# Antibody Fv swaps against a Thalassobaculum ArsR regulator

The target was an ArsR-family DNA-binding transcriptional regulator from Thalassobaculum.

Target sequence: MIENEIFRALADPTRRALFEKLAAGRMNASALRQGMSISQPAISQHLSVLRQARLVREERQGRVVNYEIDPDGLALIAGWLERYRAYWPARVNALSDLLKDMEP

Starting Fv, each chain numbered sequentially: VH: EVQLQQSGPGLVKPSQTLSLTCAISGDSINRFFINWNWIRQSPSRGLEWLGRTFYLLEWRNDYAVSVKSRITINPDTSKNQFSLQLNSVTPEDTAVYYCARTILYSSGGYYGHAFDVWGQGTMVTVSS VL: QAVVTQPASVSGSPGQSITISCTGTSSDVGRFDFESWYQQHPGKAPKLIIYEDSKRASGISYRFSGSKSGNTASLTISGLQAEDEANYYCSSSGSYTSFGGGTKVTVL

Structure prediction before any mutation:
């Protein structure tokens, strides 16, 4: 299912780094490579995996191709987490209440 | 049964703002995994997706590049409605406008951007 | 920005099968996207008939089937009937939702 593709895509540290760069804004493949020691074929393969997982999408304007976060992938992760809401909402609320007591 | 009922004026002057509303019955606008879309149709352009509003921990919007600078889609949770505002209209914006629902994720599956429920359509003419 | 293309028209006689193609301008249709199909009679809103390439929407006749091979999605209408005369649109769920230009089906 699509969740399997998402988790497989994010298990790789390079793909997580690419995803995090795109969280700061859309950019083309050349800009994505800046500061990363990866080849052009390697970044193309990583982007293909992220696209298949619905984590990244292409926005084409004329001949320019920009990559950006795909909200559909994030919605699927959130949906997966929501199925287990009973196990974590109480712990999150308890932590939030504790943090409020520590702040002025 | 989910139904979408559209309302709004059918005649708009150039340079003004086109405003439409879509009322939802049989579903909740802030239901997780549901997207609320606007689509338009004209003889010259066919069907054209304009954008969506959806609830993903907070309200978010996603707009077609062609209209991104002029479009706003707003949810109104108290009325279970969502709206379209398209600024600075020209005769090229003359079309039948539809609201439509997509289900991004359902129990056991993924629907993608399939528009399973449509409003009745609103013919909007832009002329002076 | 057309991501998918369709023929302008297709015709067939009652009882025959027809196929409408929906071809991507990039490899996205075959690799990343799901295609859906809509039927629209004059004066009516479009109606979902096929989603996820090949799944029929609730209440849609088994005469409608969808498939995808390579970068081309196809809608097949078997046992063609007069009521099938309508416009048919494919939609690709990619970077942006896009619709094909539509195919007018004529029943001879």
């Amino acid at each position: 299912m699509i969740e399997n593709e998402i988790f497989r895509a994010l298990a790789d540290p390079t793909r997580r780094a690419l995803f995090e760069k795109l969280a700061a804004g859309r950019m083309n493949a050349s800009a994505l490579r800046q500061g990363m020691s990866i080849s052009q074929p390697a970044i193309s393969q990583h982007l293909s995996v992220l696209r298949q997982a619905r984590l990244v999408r292409e926005e084409r304007q004329g001949r320019v191709v920009n990559y950006e976060i795909d909200p559909d992938g994030l919605a699927l992760i959130a949906g997966w987490l929501e199925r287990y809401r009973a196990y974590w909402p109480a712990r999150v609320n308890a932590l939030s209440d504790l943090l409020k007591d520590m702040e002025p | 049964e989910v139904q979408l009922q559209q309302s709004g004026p059918g005649l708009v002057k150039p340079s003004q703002t086109l405003s439409l509303t879509c009322a939802i019955s049989g579903d909740s606008i802030n239901r997780f995994f549901i997207n609320w879309n606007w689509i338009r149709q004209s003889p010259s352009r066919g069907l054209e997706w304009l954008g969506r509003t959806f609830y993903l921990l907070e309200w978010r919007n996603d707009y077609a590049v062609s209209v991104k600078s002029r479009i706003t889609i707003n949810p109104d949770t108290s009325k279970n409605q969502f709206s379209l505002q398209l600024n600075s209209v020209t005769p090229e914006d003359t079309a039948v406008y539809y609201c439509a629902r997509t289900i991004l994720y359902s129990s056991g599956g993924y629907y993608g951007h399939a528009f399973d429920v449509w409003g009745q359509g609103t013919m909007v003419t832009v002329s002076s | 920005q057309a991501v998918v293309t369709q023929p302008a028209s297709v015709s067939g006689s009652p009882g025959q099968s027809i196929t409408i193609s929906c071809t991507g301008t990039s490899s996205d249709v075959g690799r990343f996207d799901f295609e859906s199909w809509y039927q629209q009679h004059p004066g009516k809103a479009p109606k979902l008939i096929i989603y996820e390439d090949s799944k029929r929407a609730s209440g849609i006749s088994y005469r409608f089937s969808g498939s995808k091979s390579g970068n081309t999605a196809s809608l097949t209408i078997s046992g063609l009937q007069a009521e099938d005369e309508a416009n048919y649109y494919c939609s690709s769920s990619g970077s942006y939702t896009s619709f094909g230009g539509g195919t007018k089906v004529t029943v001879l």

All structures and outcomes here were computed, not measured.

## Heavy-chain F32→I and H113→E

Heavy-chain F32 lay against target A78, G79 and E82, and H113 hydrogen-bonded to target D72. Per the model, binding after these swaps fell far below the baseline, initially the starting design. No reliable pose emerged. D72 may have repelled the new glutamate.

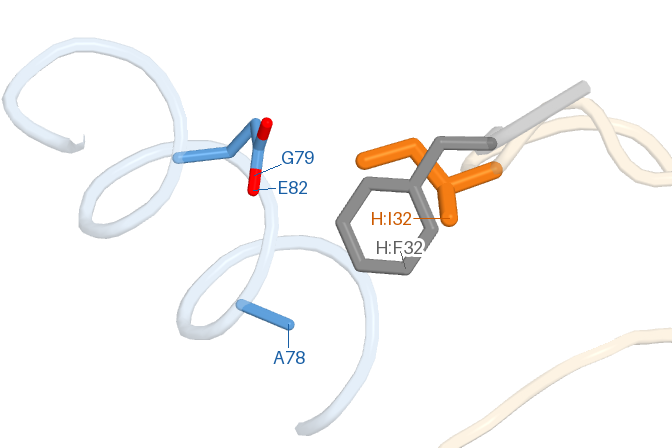
Heavy-chain F32→I overlaid on the earlier pose near target A78, G79 and E82, with the old side chain gray, the new orange and the target blue. Dashes in these pictures mark polar contacts in a single prediction; a bond that most other predictions lack is treated as absent in the text.

## Heavy-chain L104→F and Y105→N, light-chain D28→Y

Heavy-chain L104 touched target D72 and A75, and Y105 touched target L76. Light-chain D28 paired with target R51. Scoring these swaps suggested poorer binding. The pose was uncertain, but losing an aromatic contact and a salt bridge could have contributed.

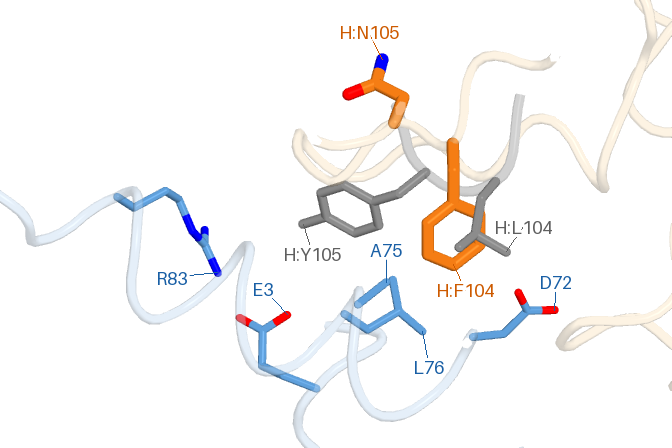
Heavy-chain L104→F and Y105→N near target D72, A75 and L76.

## Heavy-chain L56→R, light-chain S93→Y and S95→A

Heavy-chain L56 met target L74 and A75. Light-chain S93 and S95 hydrogen-bonded to target R54 and E58, respectively. Next to the baseline, this variant was predicted to bind far worse. Its placement was unresolved; arginine plausibly suited the nonpolar patch poorly.

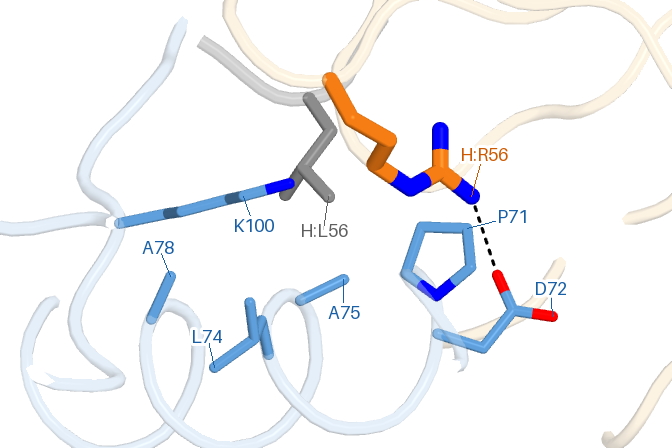
Heavy-chain L56→R near target L74 and A75.

## Heavy-chain F33→Y and T102→S, light-chain Y96→W

Heavy-chain F33 touched target G79, T102 made no lasting contact, and light-chain Y96 touched target E59. Grafting on these swaps improved the predicted grip, making this the baseline.

Heavy-chain Y33 added target L76. Light-chain W96 spanned target R57 and E59 and hydrogen-bonded to the E58 backbone, while heavy-chain S106 gained a bond to target E3. Broader aromatic coverage probably helped, though no swap was isolated.

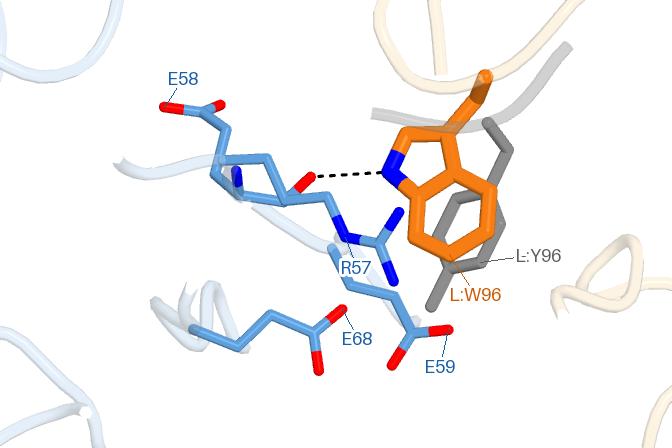
Light-chain Y96→W near target R57, E58 and E59.

## Heavy-chain S107→Y and G108→S, light-chain G94→R

Heavy-chain S107 and G108 grazed target E3, and the light-chain G94 backbone bonded to target R54. This step greatly loosened the modelled grip. The pose shifted, both heavy-chain positions lost contact, and the new arginine approached target R51, suggesting repulsion.

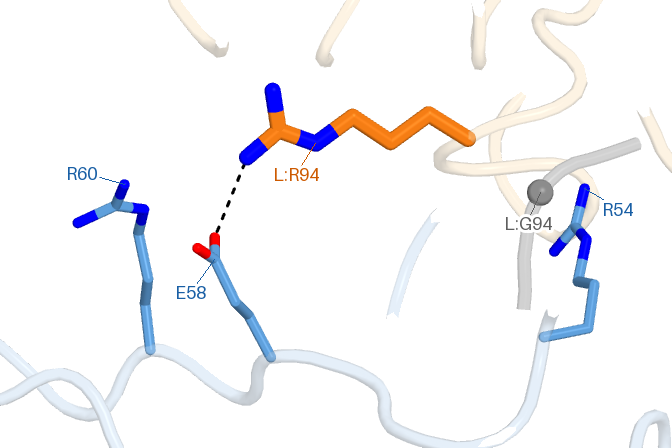
Light-chain G94→R near target R54, E58 and R60.

## Heavy-chain F32→N and S107→Y, light-chain S95→I

Heavy-chain F32 touched target E82, and S107 brushed target E3. Light-chain S95 now rested on target R57 and hydrogen-bonded to D70. There was reason to expect much weaker binding from these swaps. No dependable pose resulted, though isoleucine could not have kept serine's side-chain hydrogen bonding.

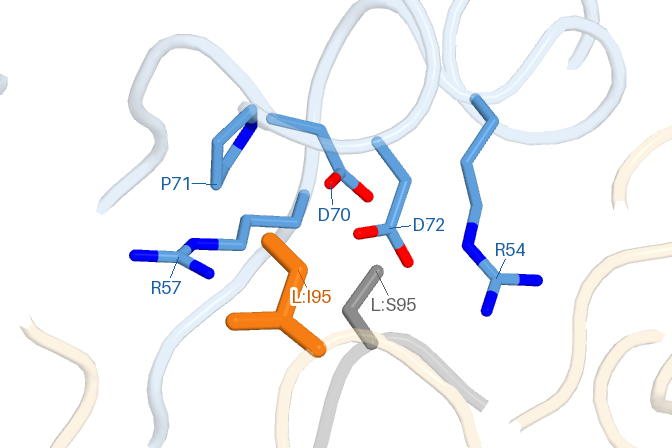
Light-chain S95→I overlaid on the earlier pose near target R57 and D70.

## Heavy-chain Y33→E, light-chain S95→I

Heavy-chain Y33 covered target L76 and G79, while light-chain S95 engaged target R57 and D70. Per the model, binding dropped sharply. The binder could not be placed reliably. A charge against the nonpolar helix face may have compounded the loss of serine's hydroxyl.

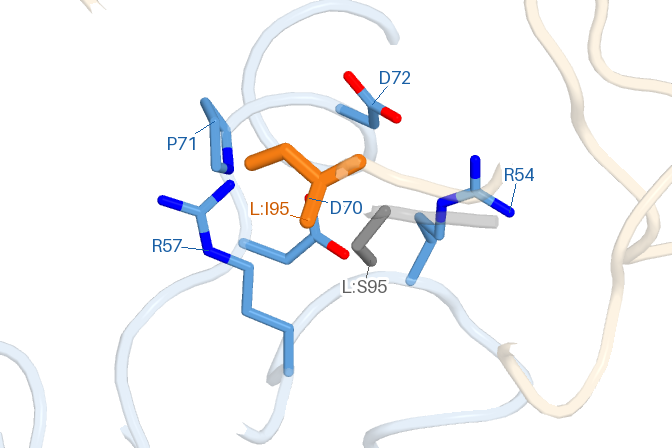
Light-chain S95→I overlaid on the earlier pose beside target R54, R57 and D70.

## Heavy-chain G108→D, light-chain D33→S and S95→Y

Heavy-chain G108 skimmed target E3, light-chain D33 skimmed target R54, and light-chain S95 bonded to target D70. Scoring suggested poorer binding.

Light-chain Y95 lay against target R51 and R57 without the D70 bond; the other two made no lasting contact. The light-chain D28 salt bridge to target R51 also disappeared, so tyrosine may have disturbed the neighboring polar contacts.

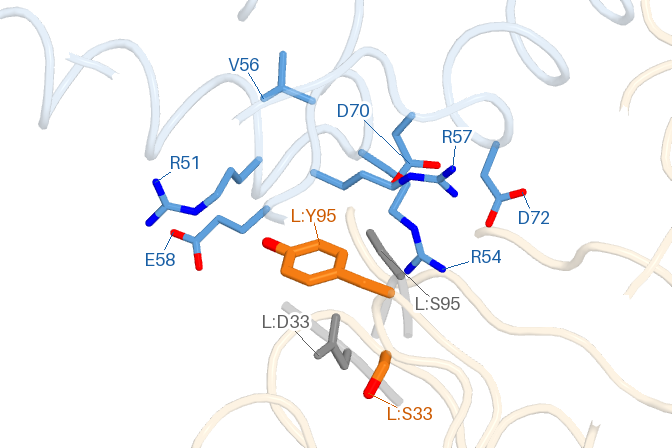
Light-chain S95→Y and D33→S near target R51, R54, R57 and D70.

## Heavy-chain S106→D, light-chain F32→L and D33→S

Heavy-chain S106 hydrogen-bonded to target E3. Light-chain F32 touched target Q52, and D33 grazed target R54. This variant was predicted to bind worse than the baseline.

Light-chain L32 kept Q52, but S33 lost contact. Heavy-chain D106 left E3 for target I2 and L76, perhaps because the two acids repelled each other.

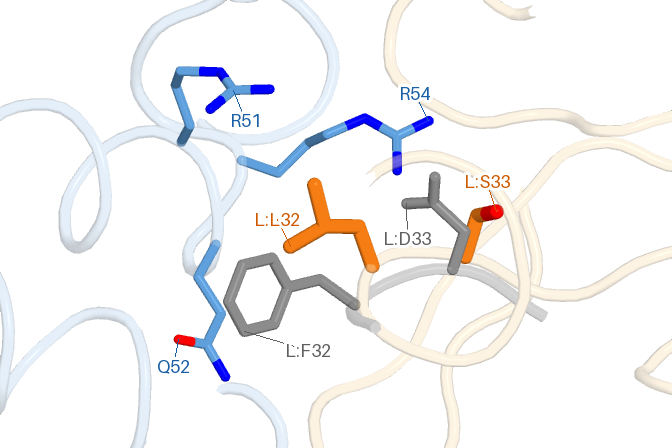
Light-chain F32→L and D33→S near target R51, Q52 and R54.

## Heavy-chain Y33→K, L56→I and L104→Y

Heavy-chain Y33 touched target L76 and G79, L56 covered target P71, L74 and A75, and L104 met target D72. Grafting on these swaps greatly loosened the predicted grip. With no trustworthy pose, the cause remained unclear, though charge again accompanied a loss at heavy-chain position 33.

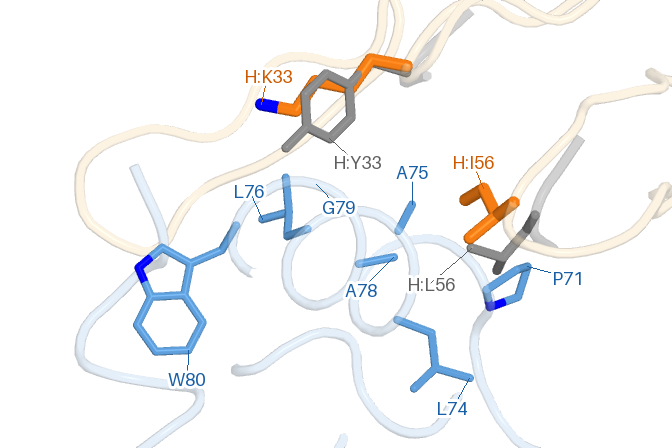
Heavy-chain L56→I and Y33→K overlaid on the earlier pose near target P71, L74, A75 and L76.

## Heavy-chain S107→L, light-chain W96→K

Heavy-chain S107 brushed target E3, and light-chain W96 spanned target R57 to E59. These swaps weakened the modelled grip.

Heavy-chain L107 made no lasting contact. Light-chain K96 formed a salt bridge with target E59, but sat near positive R57 and lacked the E58 backbone bond. One ion pair apparently could not replace the ring.

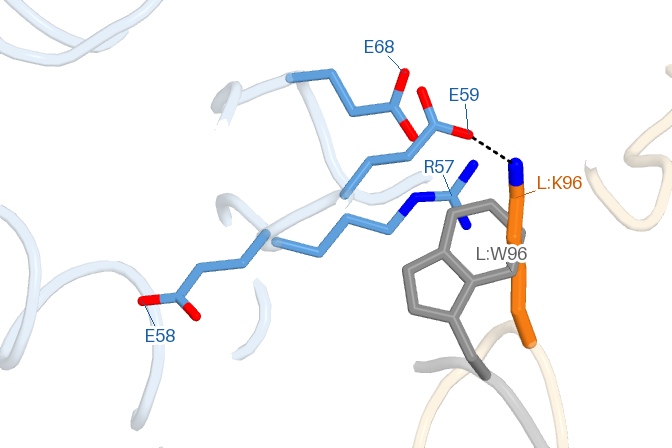
Light-chain W96→K near target R57, E58 and E59.

## Heavy-chain F32→L, light-chain S93→I

Heavy-chain F32 touched target E82, and the light-chain S93 backbone bonded to target R54. There was reason to expect weaker binding after this step.

Heavy-chain L32 met target A78 instead, and light-chain I93 only grazed R54. The branched side chain may have disturbed the backbone geometry needed for that bond.

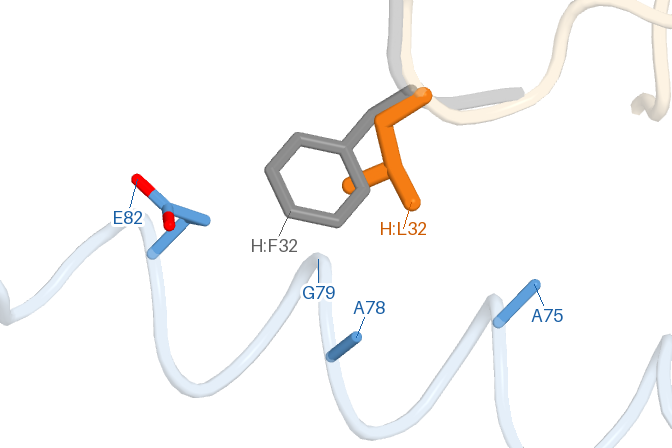
Heavy-chain F32→L near target A78, G79 and E82.

## Heavy-chain L56→I, light-chain G94→K and S95→Y

Heavy-chain L56 covered target P71, L74 and A75. Light-chain G94 and S95 bonded to target R54 and D70, respectively. Per the model, binding fell steeply.

Heavy-chain I56 lost P71, and both light-chain bonds vanished. Light-chain K94 approached target R51, as arginine had, again suggesting repulsion.

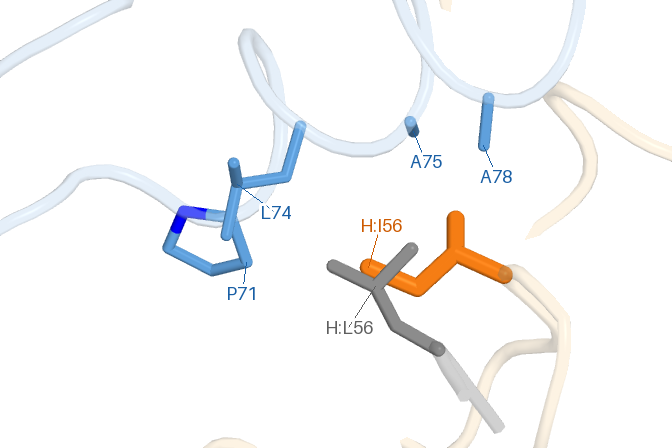
Heavy-chain L56→I near target P71, L74 and A75.

## Heavy-chain W59→Q, light-chain F32→T

Heavy-chain W59 had no lasting target contact, and light-chain F32 touched target Q52. Scoring suggested better binding, and both swaps entered the baseline.

Heavy-chain Q59 stayed clear, and light-chain T32 kept Q52. Heavy-chain G108 and Y111 gained contacts with target E3, while light-chain D28 lost its salt bridge. These indirect changes did not clearly explain the gain.

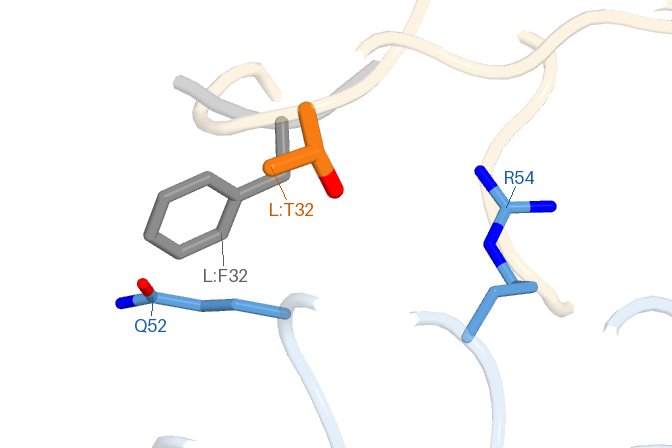
Light-chain F32→T near target Q52 and R54.

## Heavy-chain E58→Q, I103→A and L104→F

Heavy-chain E58 and I103 had no lasting contacts, while L104 touched target D72 and L76. This variant was predicted to bind better and became the baseline.

Heavy-chain F104 kept those partners, and Q58 and A103 stayed clear. Heavy-chain Y33 moved from target L76 and G79 toward P71, hydrogen-bonding to the D72 side chain and backbone. That rearrangement may have helped. L104→F had also appeared in a losing variant, so it could not take sole credit.

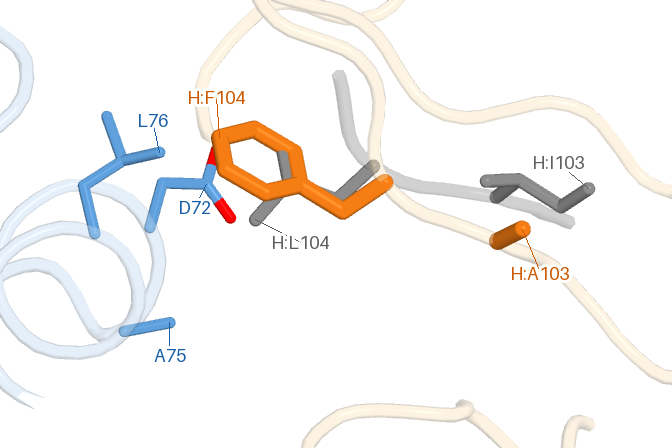
Heavy-chain L104→F and I103→A near target D72, A75 and L76.

## Heavy-chain Y55→Q and L56→W

Heavy-chain Y55 had no lasting contact, and L56 covered target P71, L74 and A75. Grafting on these swaps loosened the predicted grip.

Heavy-chain Q55 stayed clear, W56 kept only target L74, and F32 lost target A78 and G79. Tryptophan was probably too bulky here.

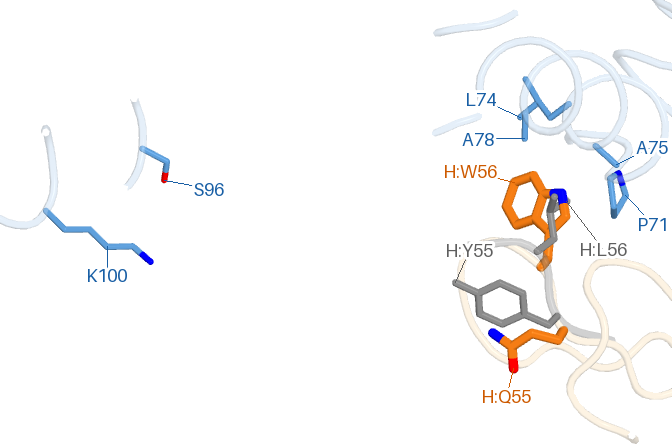
Heavy-chain L56→W and Y55→Q near target P71, L74 and A75.

## Heavy-chain Y33→L and F104→L

Heavy-chain Y33 touched target P71 and A75 and bonded to D72, while F104 met target D72 and L76. This step greatly weakened the modelled grip.

Heavy-chain L104 kept both partners, but L33 touched only target A75 and L76. Losing tyrosine's hydrogen bonds seemed the likelier cause, despite a salt bridge forming between heavy-chain R52 and target D72.

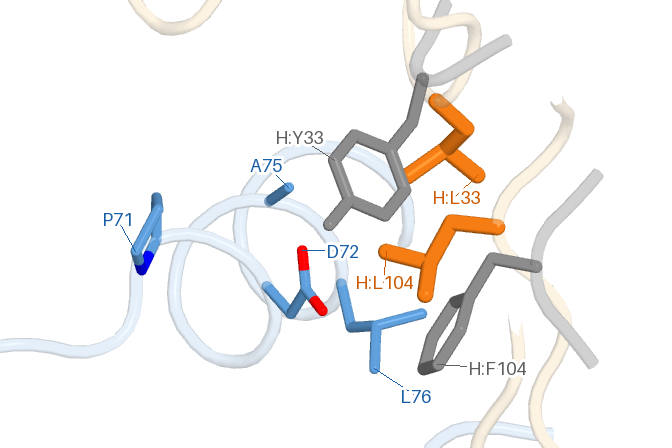
Heavy-chain Y33→L and F104→L near target P71, D72, A75 and L76.

## Light-chain S95→K and W96→S

Light-chain S95 engaged target R57 and D70, and W96 spanned target R57 to E59. There was reason to expect weaker binding from these swaps.

Light-chain K95 paired with target E58, while S96 lost contact. The new salt bridge apparently could not offset the missing ring and hydrogen bonds.

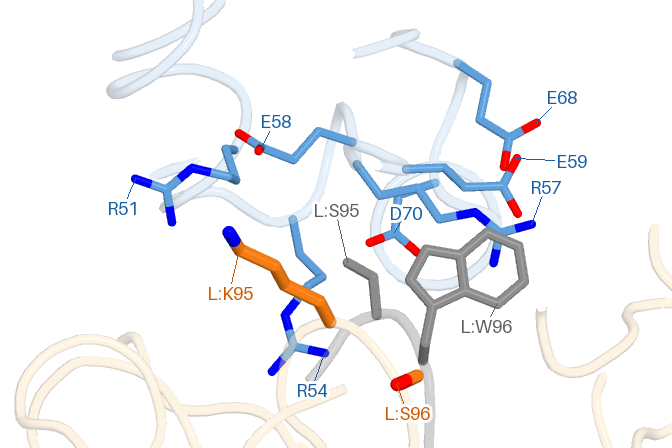
Light-chain S95→K and W96→S near target R57, E58, E59 and D70.

## The resulting design and the target's preferences

The best design carried heavy-chain F33→Y, E58→Q, W59→Q, T102→S, I103→A and L104→F, with light-chain F32→T and Y96→W. It was predicted to bind far better than the start, with a confidently modelled interface.

Final Fv: VH: EVQLQQSGPGLVKPSQTLSLTCAISGDSINRFYINWNWIRQSPSRGLEWLGRTFYLLQQRNDYAVSVKSRITINPDTSKNQFSLQLNSVTPEDTAVYYCARSAFYSSGGYYGHAFDVWGQGTMVTVSS VL: QAVVTQPASVSGSPGQSITISCTGTSSDVGRTDFESWYQQHPGKAPKLIIYEDSKRASGISYRFSGSKSGNTASLTISGLQAEDEANYYCSSSGSWTSFGGGTKVTVL

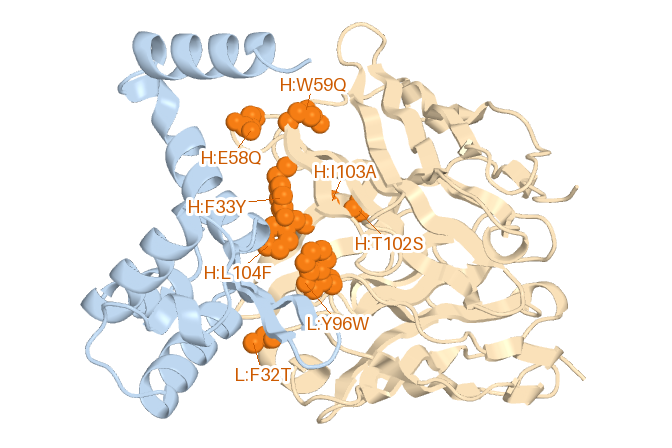
The final complex, with the target pale blue, the binder pale orange and changed side chains as orange spheres.

Swaps always came in groups, so individual preferences remained inferences. Against the target's P71–G79 helix, the predictions favored heavy-chain aromatics at 32 and 104, leucine at 56, and Y33 and H113 hydrogen-bonding to target D72. Near target E3, they favored small, uncharged heavy-chain residues at 106–108, with Y111 alongside.

Along target R51–E59, they favored light-chain W96 over the strand and small residues at 93–95, bonding to target R54 and D70. Light-chain position 32 needed no ring. Binder acids complemented the target's arginines: light-chain D28 for R51, light-chain D33 for R54 and heavy-chain D62 for R57.

The predictions argued against charge at heavy-chain 33, replacing heavy-chain L56, acids facing target E3 or D72, positive residues at light-chain 94, bulk at light-chain 95, and trading light-chain W96 for a salt bridge.